Antibody Fv variants against a bacterial cytoplasmic protein

The starting design is an antibody Fv that sits across the strands of its target, a cytoplasmic protein from the bacterial candidate phyla, and reaches onto neighboring helix and loop residues.

Target: MPDRFFIGSCNLDLHVDSCQSLKDKRRIITSLKEKVKNRYNVAMCEFGDLSLWQRTRLGVVTCGNNKQHVDSSLKAVLDYIRKFRAISVVDFDIHVS

Starting design: VH: QVQLQESGPGLVKPSETLSLTCTVSGFSVFNRIWHWVRQAPGKGLEWLGVIDSVDNTKYNTPFTSRLTISVDTSKNQFSLKLSSVTAADTAVYYCARISLRDQSHWGQGTLVTVSS VL: EIVLTQSPDFQSVTPKEKVTITCRASQSVSTYLHWYQQKPDQSPKLLIKHASTLASGIPSRFSGSGSGTDFTLTINSLEAEDAATYYCQQLFSLPYTFGQGTKLEIK

Computed backbone of the complex, before any changes:
């Protein structure tokens, strides 16, 4: 049985609700990232729409030795992010390779 | 190839519920967000709403009381129900994958006529 | 809700000419705007995504530009098959509204 290593990513496009400044957005997104990383074994970054108050792009990365487990972990993270009232998920893309 | 196909009755009586299903092939409904759009004869495109695979829905404001979008991941389908229809709901209904950054895919559309 | 207003509503044009269609948003949509072509009895076809990126399989005579509130679709050398109705759509915030459409006909 070959050694298996899978890398999973979830790219999210988020709308930040009721935000009136970049400072408000950074506070909301920093809190979101902290809560997700405290609950799930993932790395995260904000990588797009950085100068907009209302939008951000968020990347989530994890790895594992089972493709379906990596996929399920990312779906669980997505479900958790969707529960945050300060943001709305506008689009996402899950990829496991 | 990703393909979307609308299906459902082409004629619906006033006050009843319009019900349509979009069957997706070539791609799983789970990993994306899915849209419904309609177009009344001779008119422009009207965005109706969106659903993801865990039943998070967002609806265009005029439809929030009448529209239900649902997903069935086991059948790789998502569906639209519009209650209390009138002649104003006569339109071609499209299901679509509208991507911000990737290819978009549209069904070929199905005409639904609301008439006695 | 973000309202998209296209101009013109209708234009009759001569082949090989340059055509410009505008889309104005009631508030900024950044670059989150798509352009579609729709021919009679067909579903919309994506032409330009994300304000300026040409969609796969679309001829290079089509281009898009703009950001914020003002967007332009350009057809550099109009061909007969370009007779259609053109729509912009914003995907910045819900609801994902469309412009009212611009119908192009060939003289």
């Amino acid at each position: 049985m070959p050694d298996r290593f899978f890398i999973g990513s979830c790219n999210l496009d988020l709308h930040v609700d009721s935000c009136q400044s970049l400072k408000d957005k950074r506070r909301i997104i920093t809190s979101l990232k902290e809560k997700v990383k405290n609950r799930y074994n993932v790395a995260m970054c904000e990588f797009g729409d950085l100068s907009l108050w209302q939008r951000t792009r968020l990347g989530v990365v994890t790895c594992g030795n089972n493709k379906q487990h990596v996929d399920s972990s990312l779906k669980a993270v997505l479900d958790y992010i969707r529960k945050f009232r300060a943001i709305s998920v506008v689009d996402f893309d899950i990829h496991v390779s | 190839q990703v393909q979307l196909q609308e299906s459902g009755p082409g004629l619906v009586k006033p006050s009843e519920t319009l019900s349509l299903t979009c069957t997706v092939s070539g791609f799983s409904v789970f990993n994306r967000i899915w849209h419904w759009v309609r177009q009344a004869p001779g008119k422009g495109l009207e965005w109706l709403g969106v659903i993801d695979s865990v039943d998070n829905t967002k609806y265009n404001t005029p439809f929030t009381s009448r529209l239900t979008i649902s997903v069935d991941t086991s059948k790789n389908q998502f569906s639209l129900k519009l209650s209390s229809v009138t002649a104003a709901d006569t339109a071609v209904y499209y299901c679509a994958r509208i991507s911000l950054r990737d290819q978009s895919h549209w069904g070929q559309g199905t005409l639904v006529t609301v008439s006695s | 809700e973000i309202v998209l207003t296209q101009s013109p509503d209708f234009q009759s044009v001569t082949p090989k000419e340059k055509v410009t269609i505008t889309c104005r948003a009631s508030q900024s949509v950044s670059t989150y705007l798509h352009w579609y072509q729709q021919k009679p009895d067909q579903s919309p076809k994506l032409l330009i995504k994300h304000a300026s990126t040409l969609a796969s399989g679309i001829p290079s005579r089509f281009s898009g530009s703009g950001s914020g509130t003002d967007f332009t679709l350009t057809i550099n050398s109009l061909e007969a098959e370009d007779a259609a109705t053109y729509y912009c759509q914003q995907l910045f915030s819900l609801p994902y509204t469309f412009g009212q459409g611009t119908k192009l006909e060939i003289k």

HC and LC denote the binder's heavy and light chains, each numbered sequentially. At the center, HC Ile33, Leu100 and Arg101 cover target Asp13, Asp91 and Phe92. On the helical side, HC Asp52 forms a salt bridge with target Arg82, while LC Tyr32, Leu91 and Phe92 gather around target Arg55. All structures and binding effects here are computed, and none has been tested experimentally.

1. The first candidate changes HC asparagine 31 to glutamine and LC serine 30 to methionine. The asparagine only grazes target Asp71, Lys75 and Phe92, as the serine does target Leu52. In a word, the prediction is worse, so the start remains the baseline. No reliable pose emerges, and neither replacement can be blamed alone.

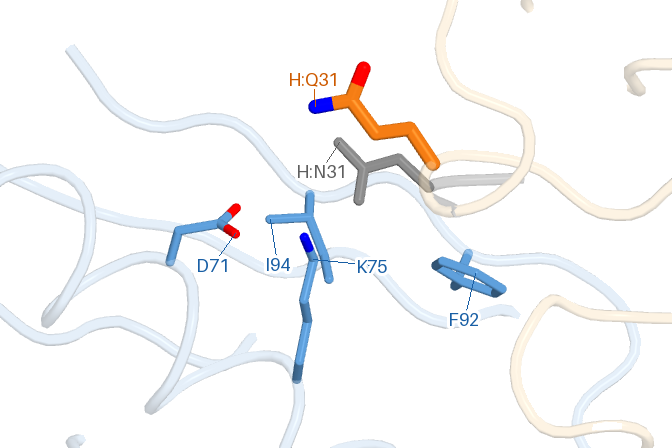
HC asparagine 31 (gray) to glutamine (orange), laid onto the earlier pose, with target Asp71, Lys75 and Phe92 (blue). Dashes in these pictures mark polar contacts in a single prediction; the text follows the consensus of the predictions, so the two can differ.

2. Next is HC leucine 100 to phenylalanine. The leucine rests against target Asp13 and Asp91, with a backbone hydrogen bond to the latter. This candidate roughly matches the baseline in predicted binding and is not kept. Phenylalanine retains both Asp91 contacts but leaves Asp13, suggesting that the hold on Asp91 matters more.

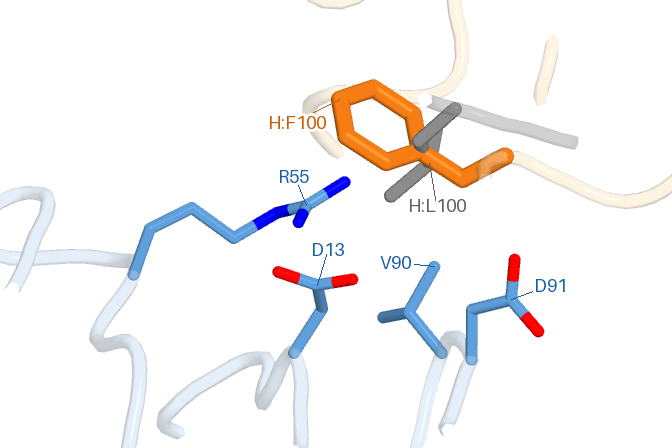
HC leucine 100 to phenylalanine, with target Asp13, Arg55, Val90 and Asp91.

3. HC lysine 58 to leucine replaces a residue that just brushes target Ser88. The computed verdict is greatly reduced binding, and the lysine stays. There is no dependable pose, and so faint a contact cannot explain the drop, though positive charge may help near this aspartate-rich surface.

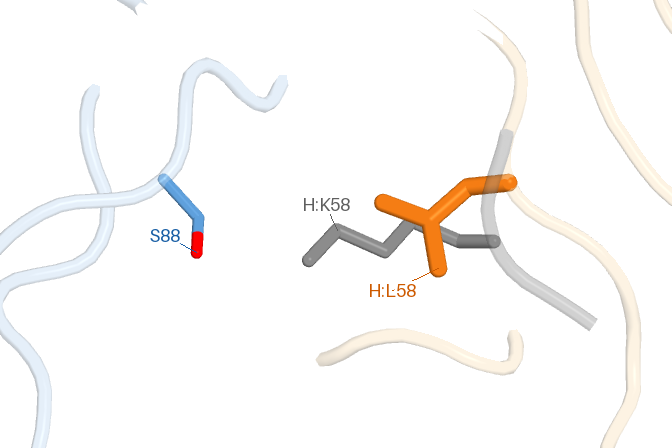
HC lysine 58 to leucine, with target Ser88.

4. HC arginine 101 to lysine alters a side chain that salt-bridges target Asp13 and lies against target Arg57, close to the like charges of both Arg57 and Arg55. The model expects binding to fall, so the arginine remains. The pose is uncertain, but since lysine preserves the charge, arginine's reach or broader hydrogen bonding probably counts.

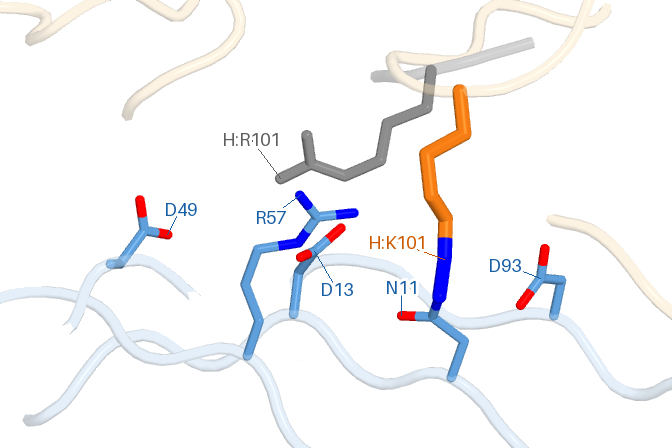
HC arginine 101 to lysine, with target Asp13, Arg57 and Asp93.

5. This candidate pairs HC isoleucine 33 to leucine with HC arginine 101 to isoleucine. The original isoleucine contacts target Asp91 and Phe92, and the arginine target Asp13 and Arg57. I would sum up the prediction as worse, and both are dropped. No convincing pose results. Burying a charged patch without a polar partner could be costly, but so could reshaping HC position 33.

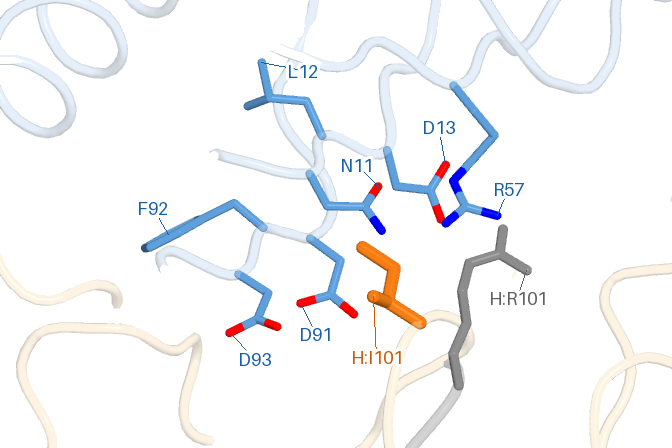
HC arginine 101 to isoleucine, with target Asp13, Arg57, Asp91 and Asp93.

6. LC phenylalanine 92 to threonine replaces a residue lying along target Gln54 and Arg55, with a backbone hydrogen bond to the latter. The resulting binder is predicted to underperform the baseline and is set aside. Its placement is unresolved, but a small polar side chain probably cannot cover what the ring does.

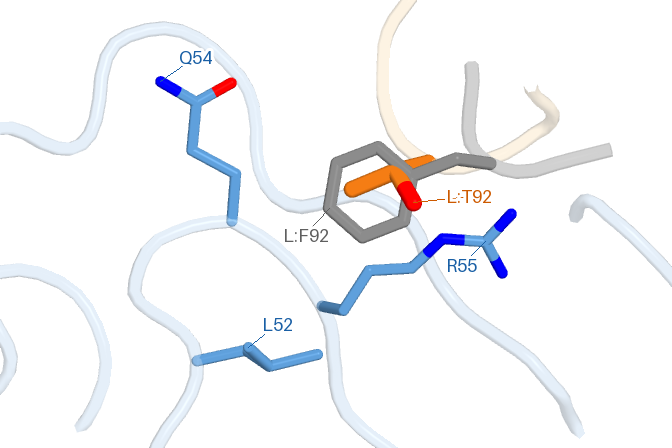
LC phenylalanine 92 to threonine, with target Leu52, Gln54 and Arg55.

7. HC phenylalanine 30 to leucine exchanges a ring that leans on target Lys75. The modeled verdict is essentially unchanged binding, and the baseline stands. The Lys75 contact disappears, as does a salt bridge from HC Arg32 to target Asp93, so neither appears essential.

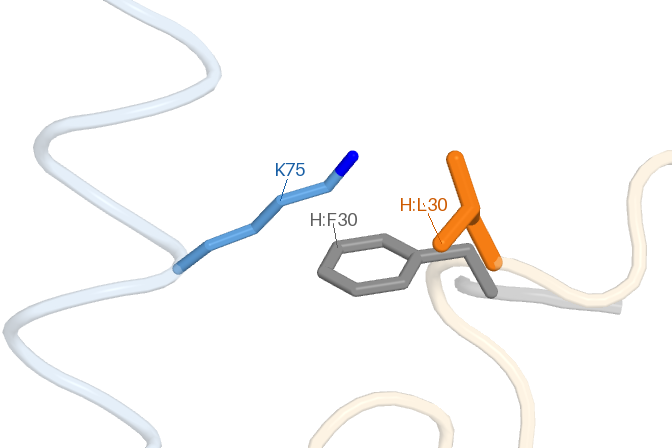
HC phenylalanine 30 to leucine, with target Lys75.

8. HC arginine 32 to glutamine comes with HC arginine 101 to histidine. These arginines pair with target Asp93 and Asp13, respectively. Binding is expected to hold, and neither replacement is adopted. HC Gln32 contacts target Arg82 and Phe92, while HC His101 hydrogen-bonds to target Asp13 and Arg57. Elsewhere, HC Lys58 gains a salt bridge to target Asp17. The new polar contacts plausibly offset the lost ones.

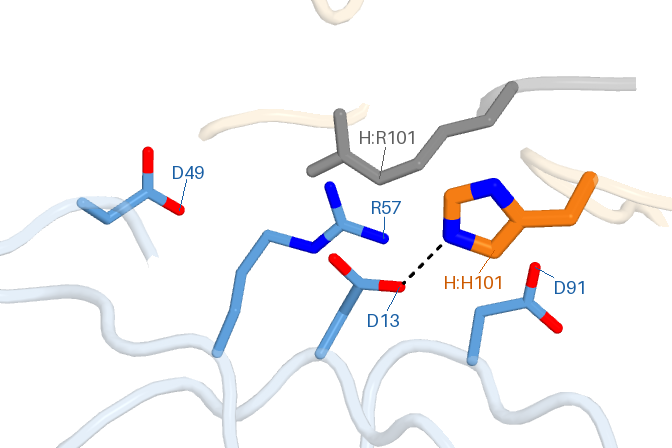
HC arginine 101 to histidine, with target Asp13, Arg57 and Asp91.

9. HC phenylalanine 30 to histidine again replaces the ring against target Lys75. The prediction, in a word, is better, and this becomes the baseline. Histidine makes no persistent target contact, so the contacts do not explain the gain. Leucine also gives up Lys75, without benefit, which hints that histidine's polarity matters.

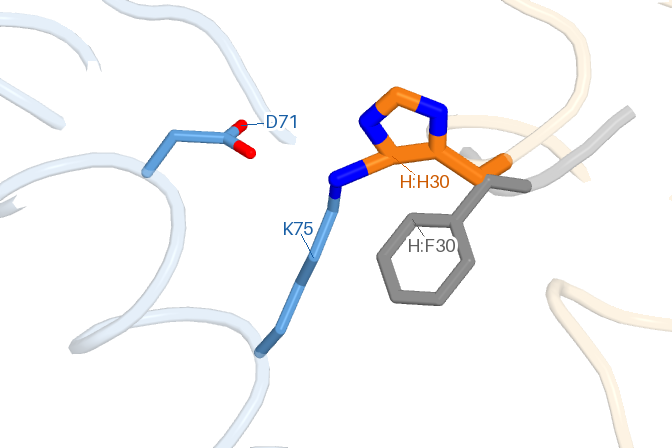
HC phenylalanine 30 to histidine, with target Asp71 and Lys75.

10. HC serine 99 to isoleucine is combined with LC serine 30 to threonine. The serines make only glancing contact with target Asp91 and Leu52, respectively. This binder falls far short of the baseline in predicted binding, and both serines stay. It has no trustworthy pose. A bulky hydrophobe may crowd target Asp91, although the LC replacement could also contribute.

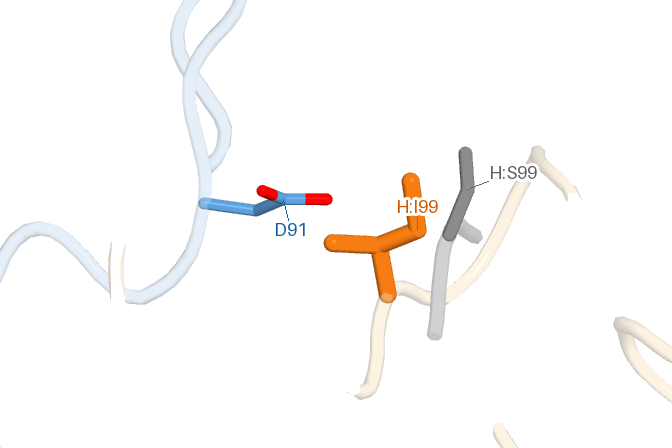
HC serine 99 to isoleucine, with target Asp91.

11. Here HC histidine 30 to phenylalanine accompanies LC tyrosine 32 to asparagine. The histidine has no stable partner, whereas the tyrosine hydrogen-bonds to target Asp49 and packs against it and target Arg55. The predicted verdict is reduced binding, so the baseline is retained. HC Phe30 regains target Lys75, LC Asn32 scarcely reaches target Arg55, and HC Leu100 loses its packing. Undoing the earlier gain and removing the tyrosine ring may both cost something.

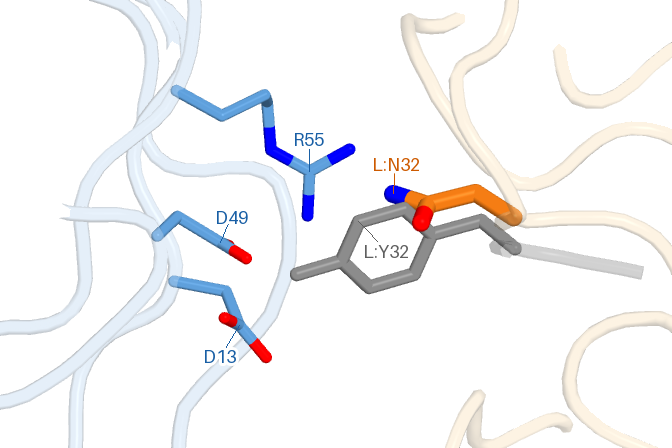
LC tyrosine 32 to asparagine, with target Asp13, Asp49 and Arg55.

12. HC arginine 32 to glutamine now joins HC isoleucine 33 to valine. In this baseline the arginine skims target Phe92, and the isoleucine sits on target Val90 and Phe92. The model expects binding to fall sharply, and the pair is discarded. No clear pose forms. Glutamine is tolerated in candidate 8, so I suspect the shorter valine, though the backgrounds differ.

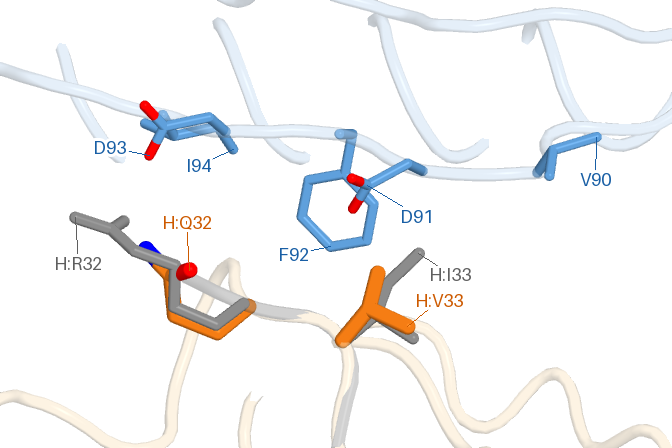
HC isoleucine 33 to valine and arginine 32 to glutamine, laid onto the earlier pose, with target Val90 through Ile94.

13. This candidate carries HC arginine 32 to histidine and LC leucine 94 to phenylalanine. The arginine lightly touches target Phe92, and the leucine has no consistent contact. My one-word summary of the prediction is better, and both enter the baseline. HC His32 only grazes target Arg82 and Phe92, but LC Phe94 settles against target His15 and Val90. Target His15 also gains hydrogen bonds with LC Phe92's backbone and LC Tyr96, while HC Arg101 salt-bridges target Asp93. The added ring packing is a plausible cause, but it is not isolated.

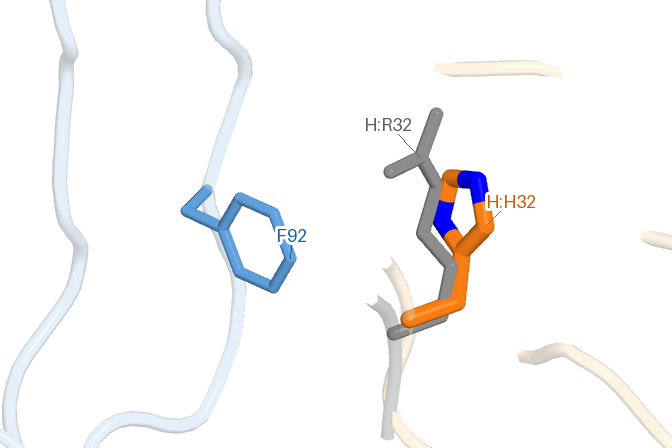
HC arginine 32 to histidine, with the old binder laid onto the new pose beside target Phe92.

14. LC serine 93 to aspartate comes with LC tyrosine 96 to phenylalanine. The serine brushes target His15, while the tyrosine packs against and hydrogen-bonds to it. This binder is predicted to outperform the baseline and replaces it. LC Asp93 now hydrogen-bonds to target His15, LC Phe96 covers target Val90, and LC Phe94 trades Val90 for target Ser88. The pair may divide the polar and hydrophobic work more favorably.

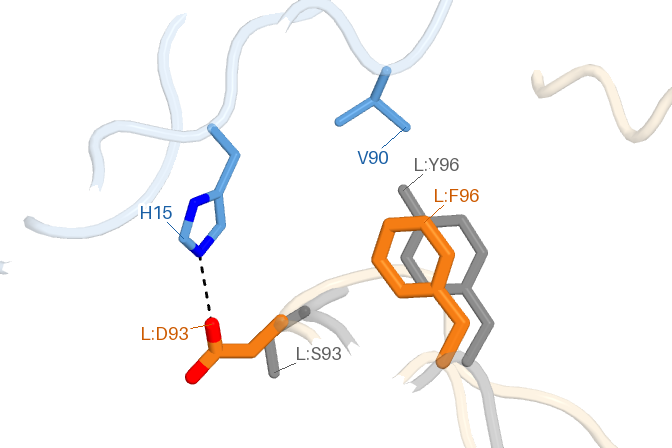
LC tyrosine 96 to phenylalanine and serine 93 to aspartate, with target His15 and Val90.

15. HC valine 54 to proline replaces a residue resting on target Asp79 and Arg82. The computed verdict is improved binding, and the proline is kept. It has no lasting target contact, and HC Ser53 loses its hydrogen bond to target Arg82. However, HC His30 gains one to that arginine, and HC Ile33 adds packing against target Asp91. The benefit seems indirect, perhaps through a stiffer loop.

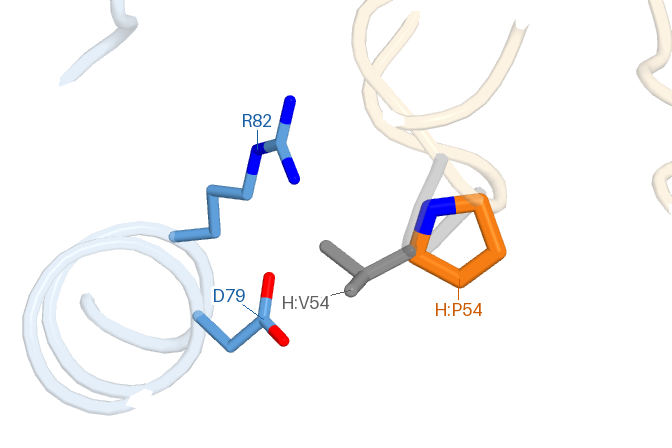
HC valine 54 to proline, with target Asp79 and Arg82.

Candidate 15 is the best overall, with a confidently modeled interface and far better predicted binding than the start. It carries HC His30, His32 and Pro54, and LC Asp93, Phe94 and Phe96.

Final design: VH: QVQLQESGPGLVKPSETLSLTCTVSGFSVHNHIWHWVRQAPGKGLEWLGVIDSPDNTKYNTPFTSRLTISVDTSKNQFSLKLSSVTAADTAVYYCARISLRDQSHWGQGTLVTVSS VL: EIVLTQSPDFQSVTPKEKVTITCRASQSVSTYLHWYQQKPDQSPKLLIKHASTLASGIPSRFSGSGSGTDFTLTINSLEAEDAATYYCQQLFDFPFTFGQGTKLEIK

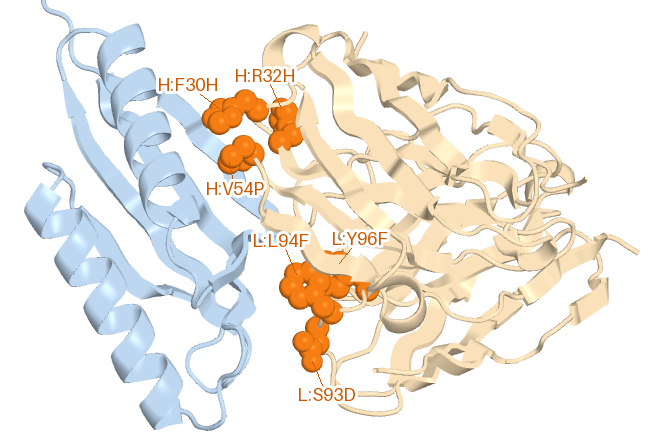
The final complex, with the target pale blue, the binder pale orange and side chains that differ from the start as orange spheres.

Over the target's acidic strands, the predictions favor polar partners with close packing alongside. HC Arg101 pairs with target Asp13, Asp91 and Asp93, the small HC Ser99 hydrogen-bonds to Asp91, and HC Ile33 and Leu100 supply the packing. HC Lys58 meets target Asp17. Against the target's helical Arg82, they favor polar HC His30, Asp52 and Asn56, with proline at HC position 54.

On the LC, they favor aromatic rings: Tyr32 and Phe92 around target Arg55, Phe94 on target His15 and Phe96 on target Val90, with LC Asp93 as a hydrogen-bond partner for His15. They argue against leucine at HC 58, lysine at HC 101 and threonine at LC 92. Reshaping HC Ile33, enlarging HC Ser99 or LC Ser30, and shrinking LC Tyr32 also look unfavorable, though that evidence comes only from paired replacements.